Substitutions in a nanobody modelled against a Microbacteriaceae SH3 domain-containing protein

The starting design was a 121-residue nanobody that sat, mainly through CDR2, against strands and a loop of its target, a histone acetyltransferase Rv0428c-like SH3 domain-containing protein from Microbacteriaceae. All structures, and every call on whether binding rose, fell or held, were computed rather than measured.

Target sequence: MSSAAAAAARFVTEAAIGTRVVVRRTIEGGVTDAVGYLRACGPVDCVVETKRGLVTIVLAEIVAAKEVPPPPAPRAPRHPFAD

Starting nanobody: EVQLLESGGGLVQPGGSLRLSCAASGFTLNDYVMSWVRQAPGKGPEWVSGILRYSDYGYYAASVKGRFTISRDNSKNTLYLQMNSLRAEDTAVYYCARIVQRGGYAYQDPRGQGTLVTVSS

This is the structural model for those sequences.
Amino acid sequence: MSSAAAAAARFVTEAAIGTRVVVRRTIEGGVTDAVGYLRACGPVDCVVETKRGLVTIVLAEIVAAKEVPPPPAPRAPRHPFAD
Amino acid sequence: EVQLLESGGGLVQPGGSLRLSCAASGFTLNDYVMSWVRQAPGKGPEWVSGILRYSDYGYYAASVKGRFTISRDNSKNTLYLQMNSLRAEDTAVYYCARIVQRGGYAYQDPRGQGTLVTVSS
């Protein structure tokens, strides 16, 4: 657990500002995800801009993190071959 | 006793500059994420800028990025907001706020009295 959490924190500290990420962190009573754009990273905190606003995350509370692709384009796709 | 005292507001022309100060007592500024929040007449509060713990790294609302700079002077336990290229829409009462982090959630402490910035042509 601590090596996976250490790798997640390292990912966040090394990622370029503006990278789209998902960051899972511990909270009272469980875990939660923040999905959005990395806007700041300091020695002990980072900030992710989500659809609902800025979320400040303590790096030591991160349990998982990764880069995620940008959201799908708003254009309706062609029908996917009647699958 | 935690206290925050904002100052430095005033009347300024568009394009002008002001520096706001927030003198803190009862806690060490550098140990907390600090922010500036503003409230324009007839509107709700709007987050403006923040600065991370143990860091000079500031981050900003899109409406002020490139024009405003947050900083702190740990020797004076004072937070600053340098506001340049001011616009009429920057008119508001400005408050500093301490962000307290607990169990993965962030909470704002009660603010000081605020300082009024009026940008008028």

Numbering is sequential along each chain, with no antibody scheme, and all substitutions were in the nanobody. Its L52, Y57 and Y59 gathered around target A40, with Y59 extending to target V47 and L54. Its R53 formed a salt bridge with target D45, while Y54 and S55 rested on target V44 and P43. Framework W47 also met target L54, and in CDR3 the G104 backbone hydrogen-bonded to target R25.

The first mutant combined L to Y at position 52 with G to N at position 103. The leucine had rested on target A40 and C41, and the glycine had grazed I27 and E28. Predicted affinity decreased, and the start remained the working design. No reliable pose emerged to explain why.

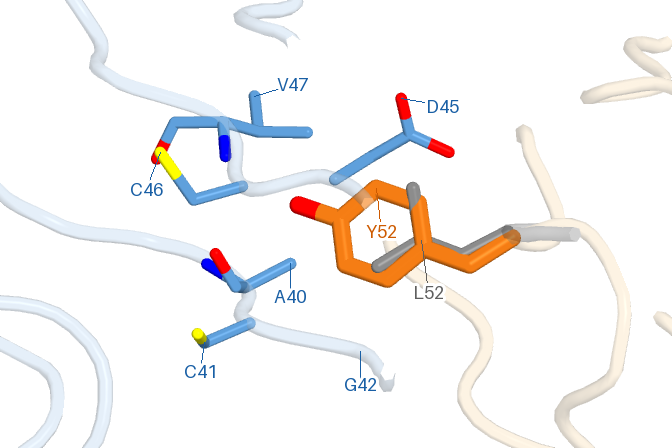
L to Y at position 52, overlaid on the earlier pose near target A40 and C41, with the old side chain gray, the new one orange and target residues blue. In every panel, a dashed line is a polar contact in that particular model; the discussion ignores those that don't recur across predictions.

Next came A to T at position 106, a CDR3 site with no steady target contact. Computed binding went up sharply, and this became the working design. The threonine lightly touched target V55 and T56, and nanobody Q101 now lay against T56, suggesting that CDR3 had settled onto that strand.

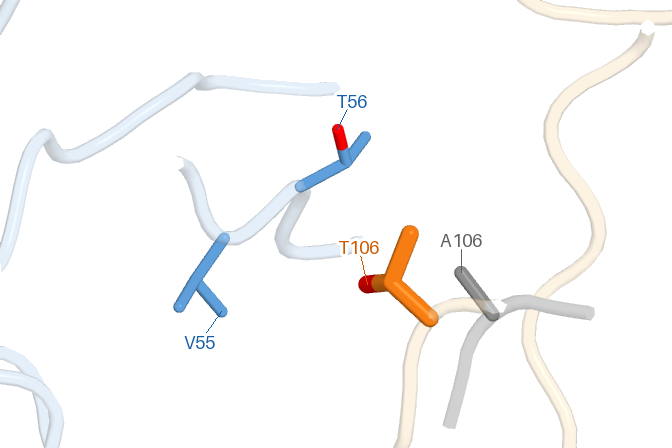
A to T at position 106, with target V55 and T56.

L to I at position 52 was paired with R to W at position 53. The leucine had contacted target A40 and C41, the arginine V44 and D45. The predicted effect was strongly negative, with no dependable pose. Losing the salt bridge was a plausible cause, though isoleucine's branching may also have mattered.

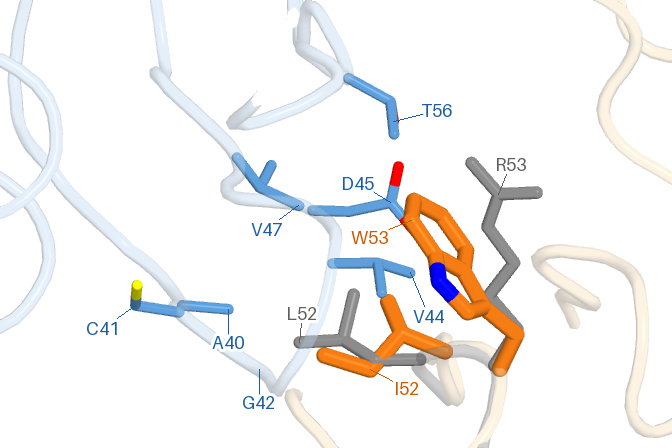
L to I at position 52 and R to W at position 53, overlaid on the earlier pose near target A40, C41, V44 and D45.

Y to V at position 59 removed a ring that had covered target A40 and V47. This mutant was predicted to bind far more weakly and could not be placed confidently. Valine was probably too short to span that hydrophobic patch.

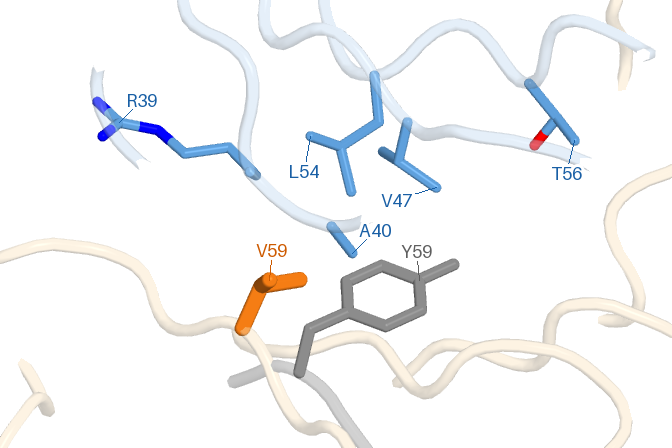
Y to V at position 59, with target A40, V47 and L54.

Y to I at position 57 came with I to L at position 99. The tyrosine had leaned on target A40, and the isoleucine had brushed T56. The pair outperformed the working design in silico and was carried forward. Nanobody I57 skimmed target A40, C41 and G42, while L99 still brushed T56. These faint contacts did not explain the gain.

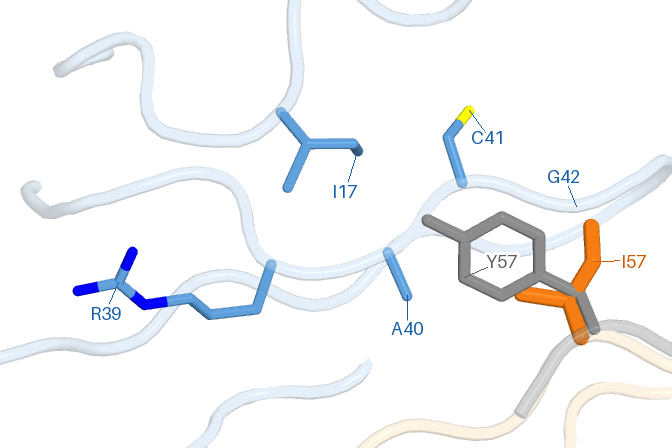
Y to I at position 57, with target A40, C41 and G42.

Y to E at position 105 replaced a CDR3 ring lying against target I27. Predicted affinity stayed about level, so the tyrosine was retained. Glutamate found no steady partner, suggesting that the ring's contact had contributed little.

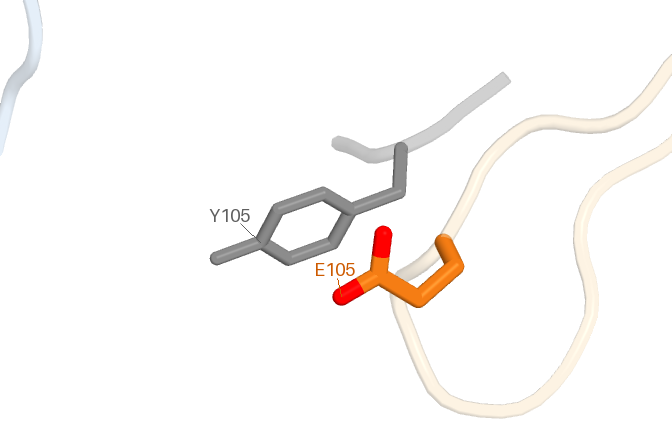
Y to E at position 105, with the old nanobody overlaid on the new pose.

R to L at position 53 and G to I at position 104 altered the residues bonded to target D45 and R25, respectively. Computed binding went down steeply, leaving no trustworthy pose. Leucine cannot form a salt bridge, and isoleucine restricts the backbone more than glycine, so either could have contributed.

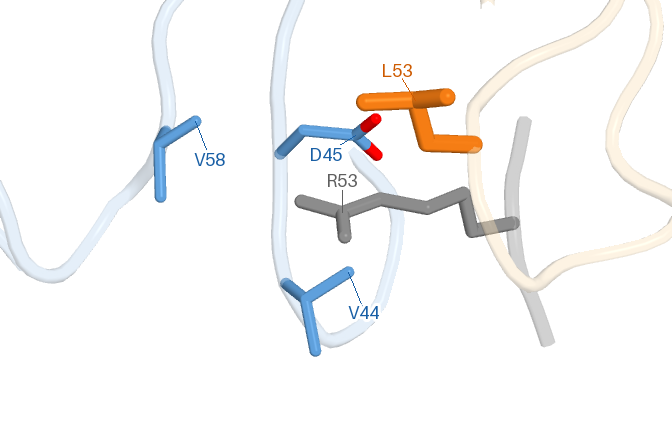
R to L at position 53, with target V44 and D45.

Another mutant carried R to F at position 53 and G to Y at position 103. The arginine had paired with target D45, and the glycine had shared a backbone hydrogen bond with target E28. Predicted affinity decreased greatly. The pose was uncertain, but lost charge or a crowded CDR3 could have been responsible.

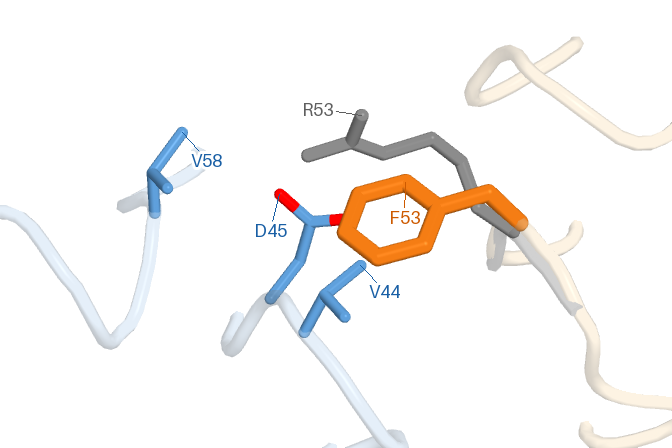
R to F at position 53, overlaid on the earlier pose near target V44 and D45.

L to V at position 52 accompanied T to H at position 106. The leucine had covered target A40 and C41, while the threonine by now hydrogen-bonded to the backbone of target T56. This mutant underperformed badly in silico. Both new residues made only glancing contacts, and nanobody Q101 also lost its bond to the T56 backbone. Both loops had apparently loosened.

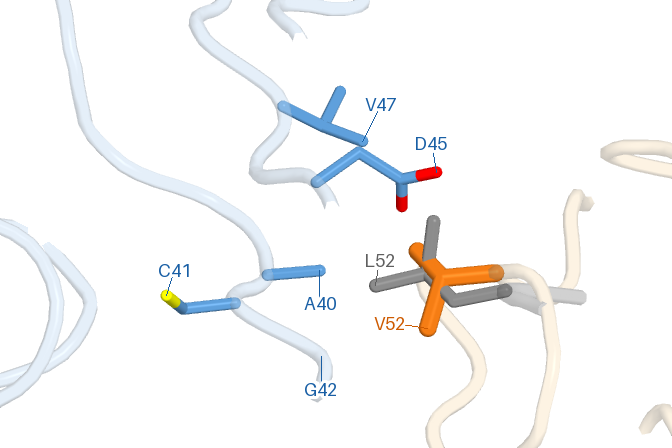
L to V at position 52, with target A40, C41 and V47.

Q to Y at position 101 and G to L at position 104 changed residues hydrogen-bonded to the target's T56 backbone and R25. The predicted effect was roughly neutral, and neither was kept. Tyrosine hydrogen-bonded to target E61 and leucine lay against I27, so new contacts may have offset the lost ones.

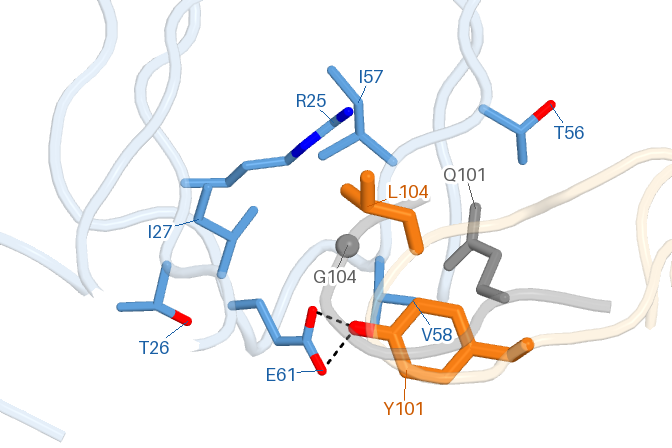
Q to Y at position 101 and G to L at position 104, with target R25, I27, T56 and E61.

V to N at position 33, in CDR1, was combined with Q to G at position 101. The valine had grazed target D45 and T56, and the glutamine had bonded to the T56 backbone. Computed binding hardly moved, and the working design stood. Asparagine hydrogen-bonded to target D45, perhaps compensating for glycine's lack of steady contact.

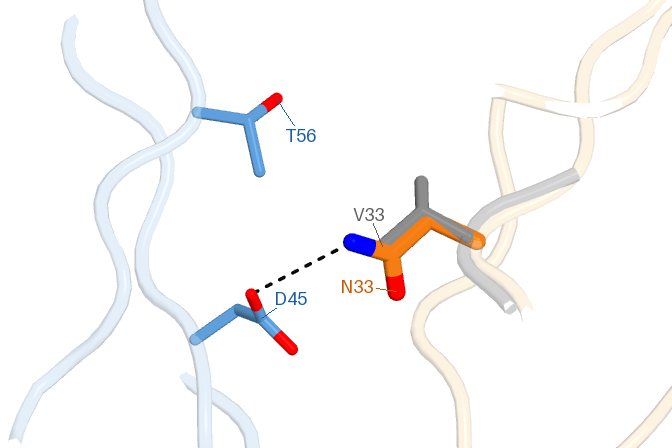
V to N at position 33, with target D45 and T56.

V to Y at position 33 and G to W at position 103 enlarged a residue near target D45 and T56 and another bonded to the E28 backbone. The mutant was predicted to bind much more weakly. With no credible pose, crowding by the rings was only a guess.

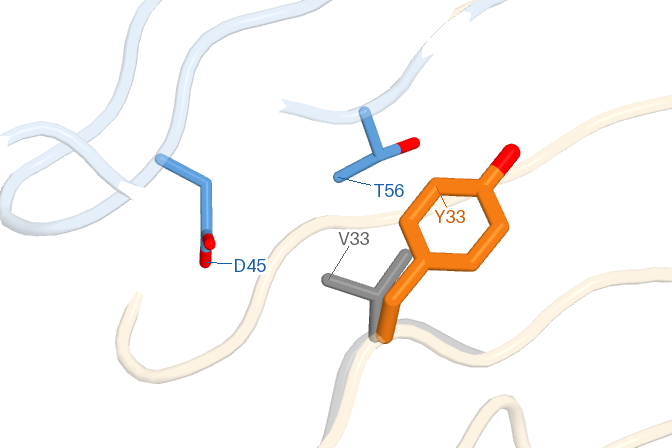
V to Y at position 33, overlaid on the earlier pose near target D45 and T56.

R to L at position 53 was then joined by Y to T at position 59. The arginine had engaged target V44 and D45, the tyrosine A40, V47 and L54. The predicted effect was heavily negative and the pose unresolved, consistent with the earlier cost of shortening position 59, possibly compounded by the missing charge.

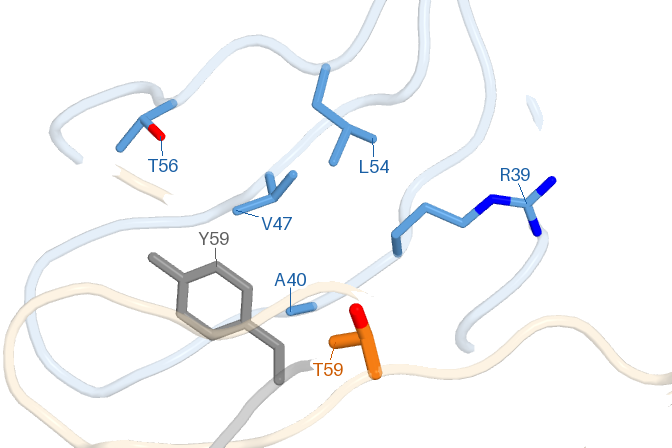
Y to T at position 59, with target A40, V47 and L54.

V to Y at position 33 was also tried with G to V at position 104. The original valine had brushed target D45 and T56, and the glycine had bonded to R25. Predicted affinity decreased sharply. The nanobody shifted, placing the tyrosine on target V47 and L54 and the new valine on I27. Its W47 left target L54 for I17 and R39, while its R53 and Y54 came off target V44. The added bulk apparently fitted the original pose poorly.

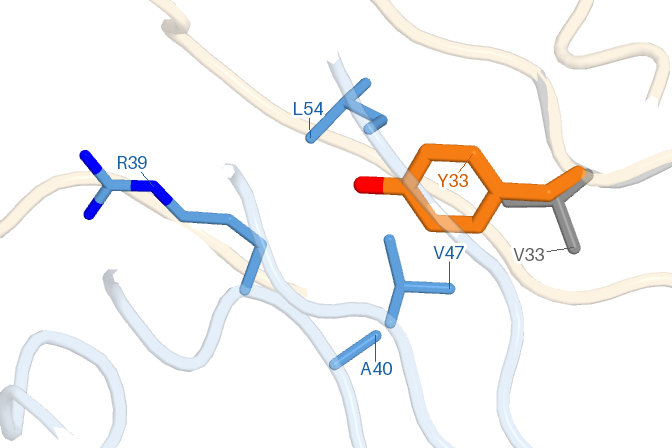
V to Y at position 33, with the old nanobody overlaid on the new pose near target V47 and L54.

L to I at position 99, a reversion, was paired with Y to E at position 105. The leucine had grazed target T56, and the tyrosine had rested on I27. Computed binding went up, and both substitutions entered the working design. Isoleucine kept the light contact, while glutamate formed a salt bridge with target R52. That bridge may have helped, but glutamate alone had been neutral, so the gain could not be assigned to either substitution.

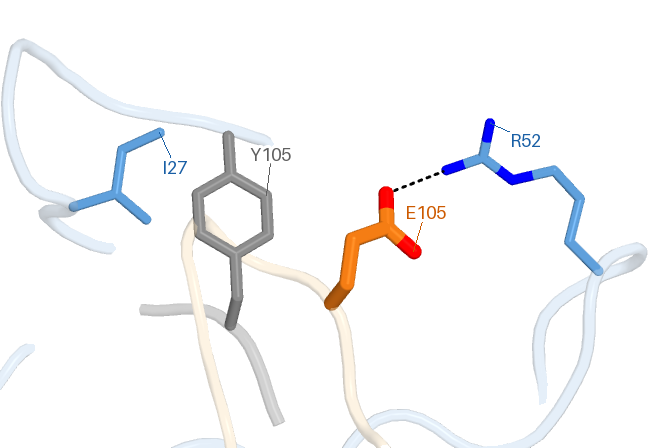
Y to E at position 105, with target I27 and R52.

I to V at position 57 and I to E at position 99 replaced residues skimming target A40 to G42 and T56, respectively. Predicted affinity was essentially unchanged, and neither was adopted. Valine kept the faint contacts, glutamate hydrogen-bonded to target T56, and nanobody L52 reached target D45. The cost of desolvating glutamate may have cancelled any benefit.

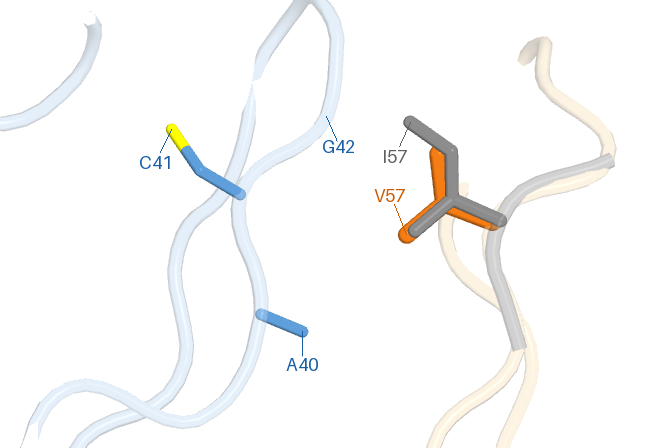
I to V at position 57, with target A40, C41 and G42.

T to V at position 106 changed a residue hydrogen-bonded to the target's T56 backbone. The mutant underperformed in silico. Valine only grazed T56, and because it resembles threonine in shape, the missing hydroxyl was the likely cause.

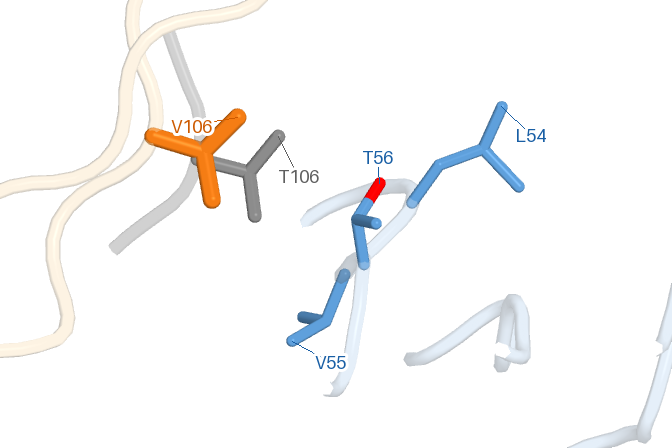
T to V at position 106, with target V55 and T56.

I to N at position 57 put a polar group where isoleucine had lightly touched target A40, C41 and G42. Computed binding went down. Asparagine made no steady contact, and although nanobody L52 gained target D45 and V47, its neighbors S55 and Y59 lost target P43 and L54. A nonpolar residue here probably helped seat CDR2.

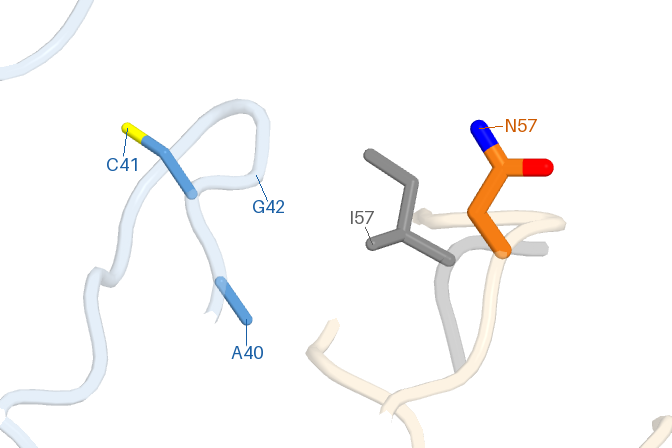
I to N at position 57, with target A40, C41 and G42.

The best design overall carried Y to I at position 57, Y to E at position 105 and A to T at position 106. It was predicted to bind far more tightly than the start, with a confidently modelled interface.

Final nanobody: EVQLLESGGGLVQPGGSLRLSCAASGFTLNDYVMSWVRQAPGKGPEWVSGILRYSDIGYYAASVKGRFTISRDNSKNTLYLQMNSLRAEDTAVYYCARIVQRGGETYQDPRGQGTLVTVSS

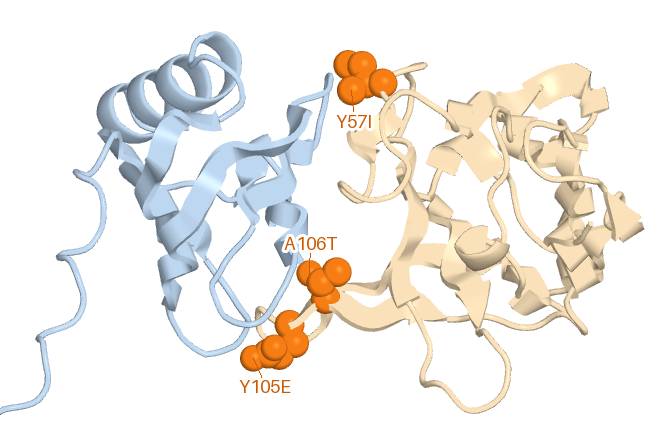
The final complex, with the target pale blue, the nanobody pale orange and side chains differing from the start as orange spheres.

Against this target, the predictions favored nonpolar CDR2 packing supported by polar CDR3 contacts. The clearest preferences were for tyrosine at position 59, across target A40, V47 and L54, and threonine at 106, bonded to the target's T56 backbone. Position 57 suited isoleucine or valine, and glutamate at 105, facing target R52, was favored alongside isoleucine at 99. Leucine at 52, on target A40 and C41, and arginine at 53, opposite target D45, looked worth preserving, although neither was changed alone. The predictions argued against short side chains at 59, asparagine at 57 and losing the hydroxyl at 106, and, from paired substitutions only, against tyrosine at 33 or replacing glycine at 103.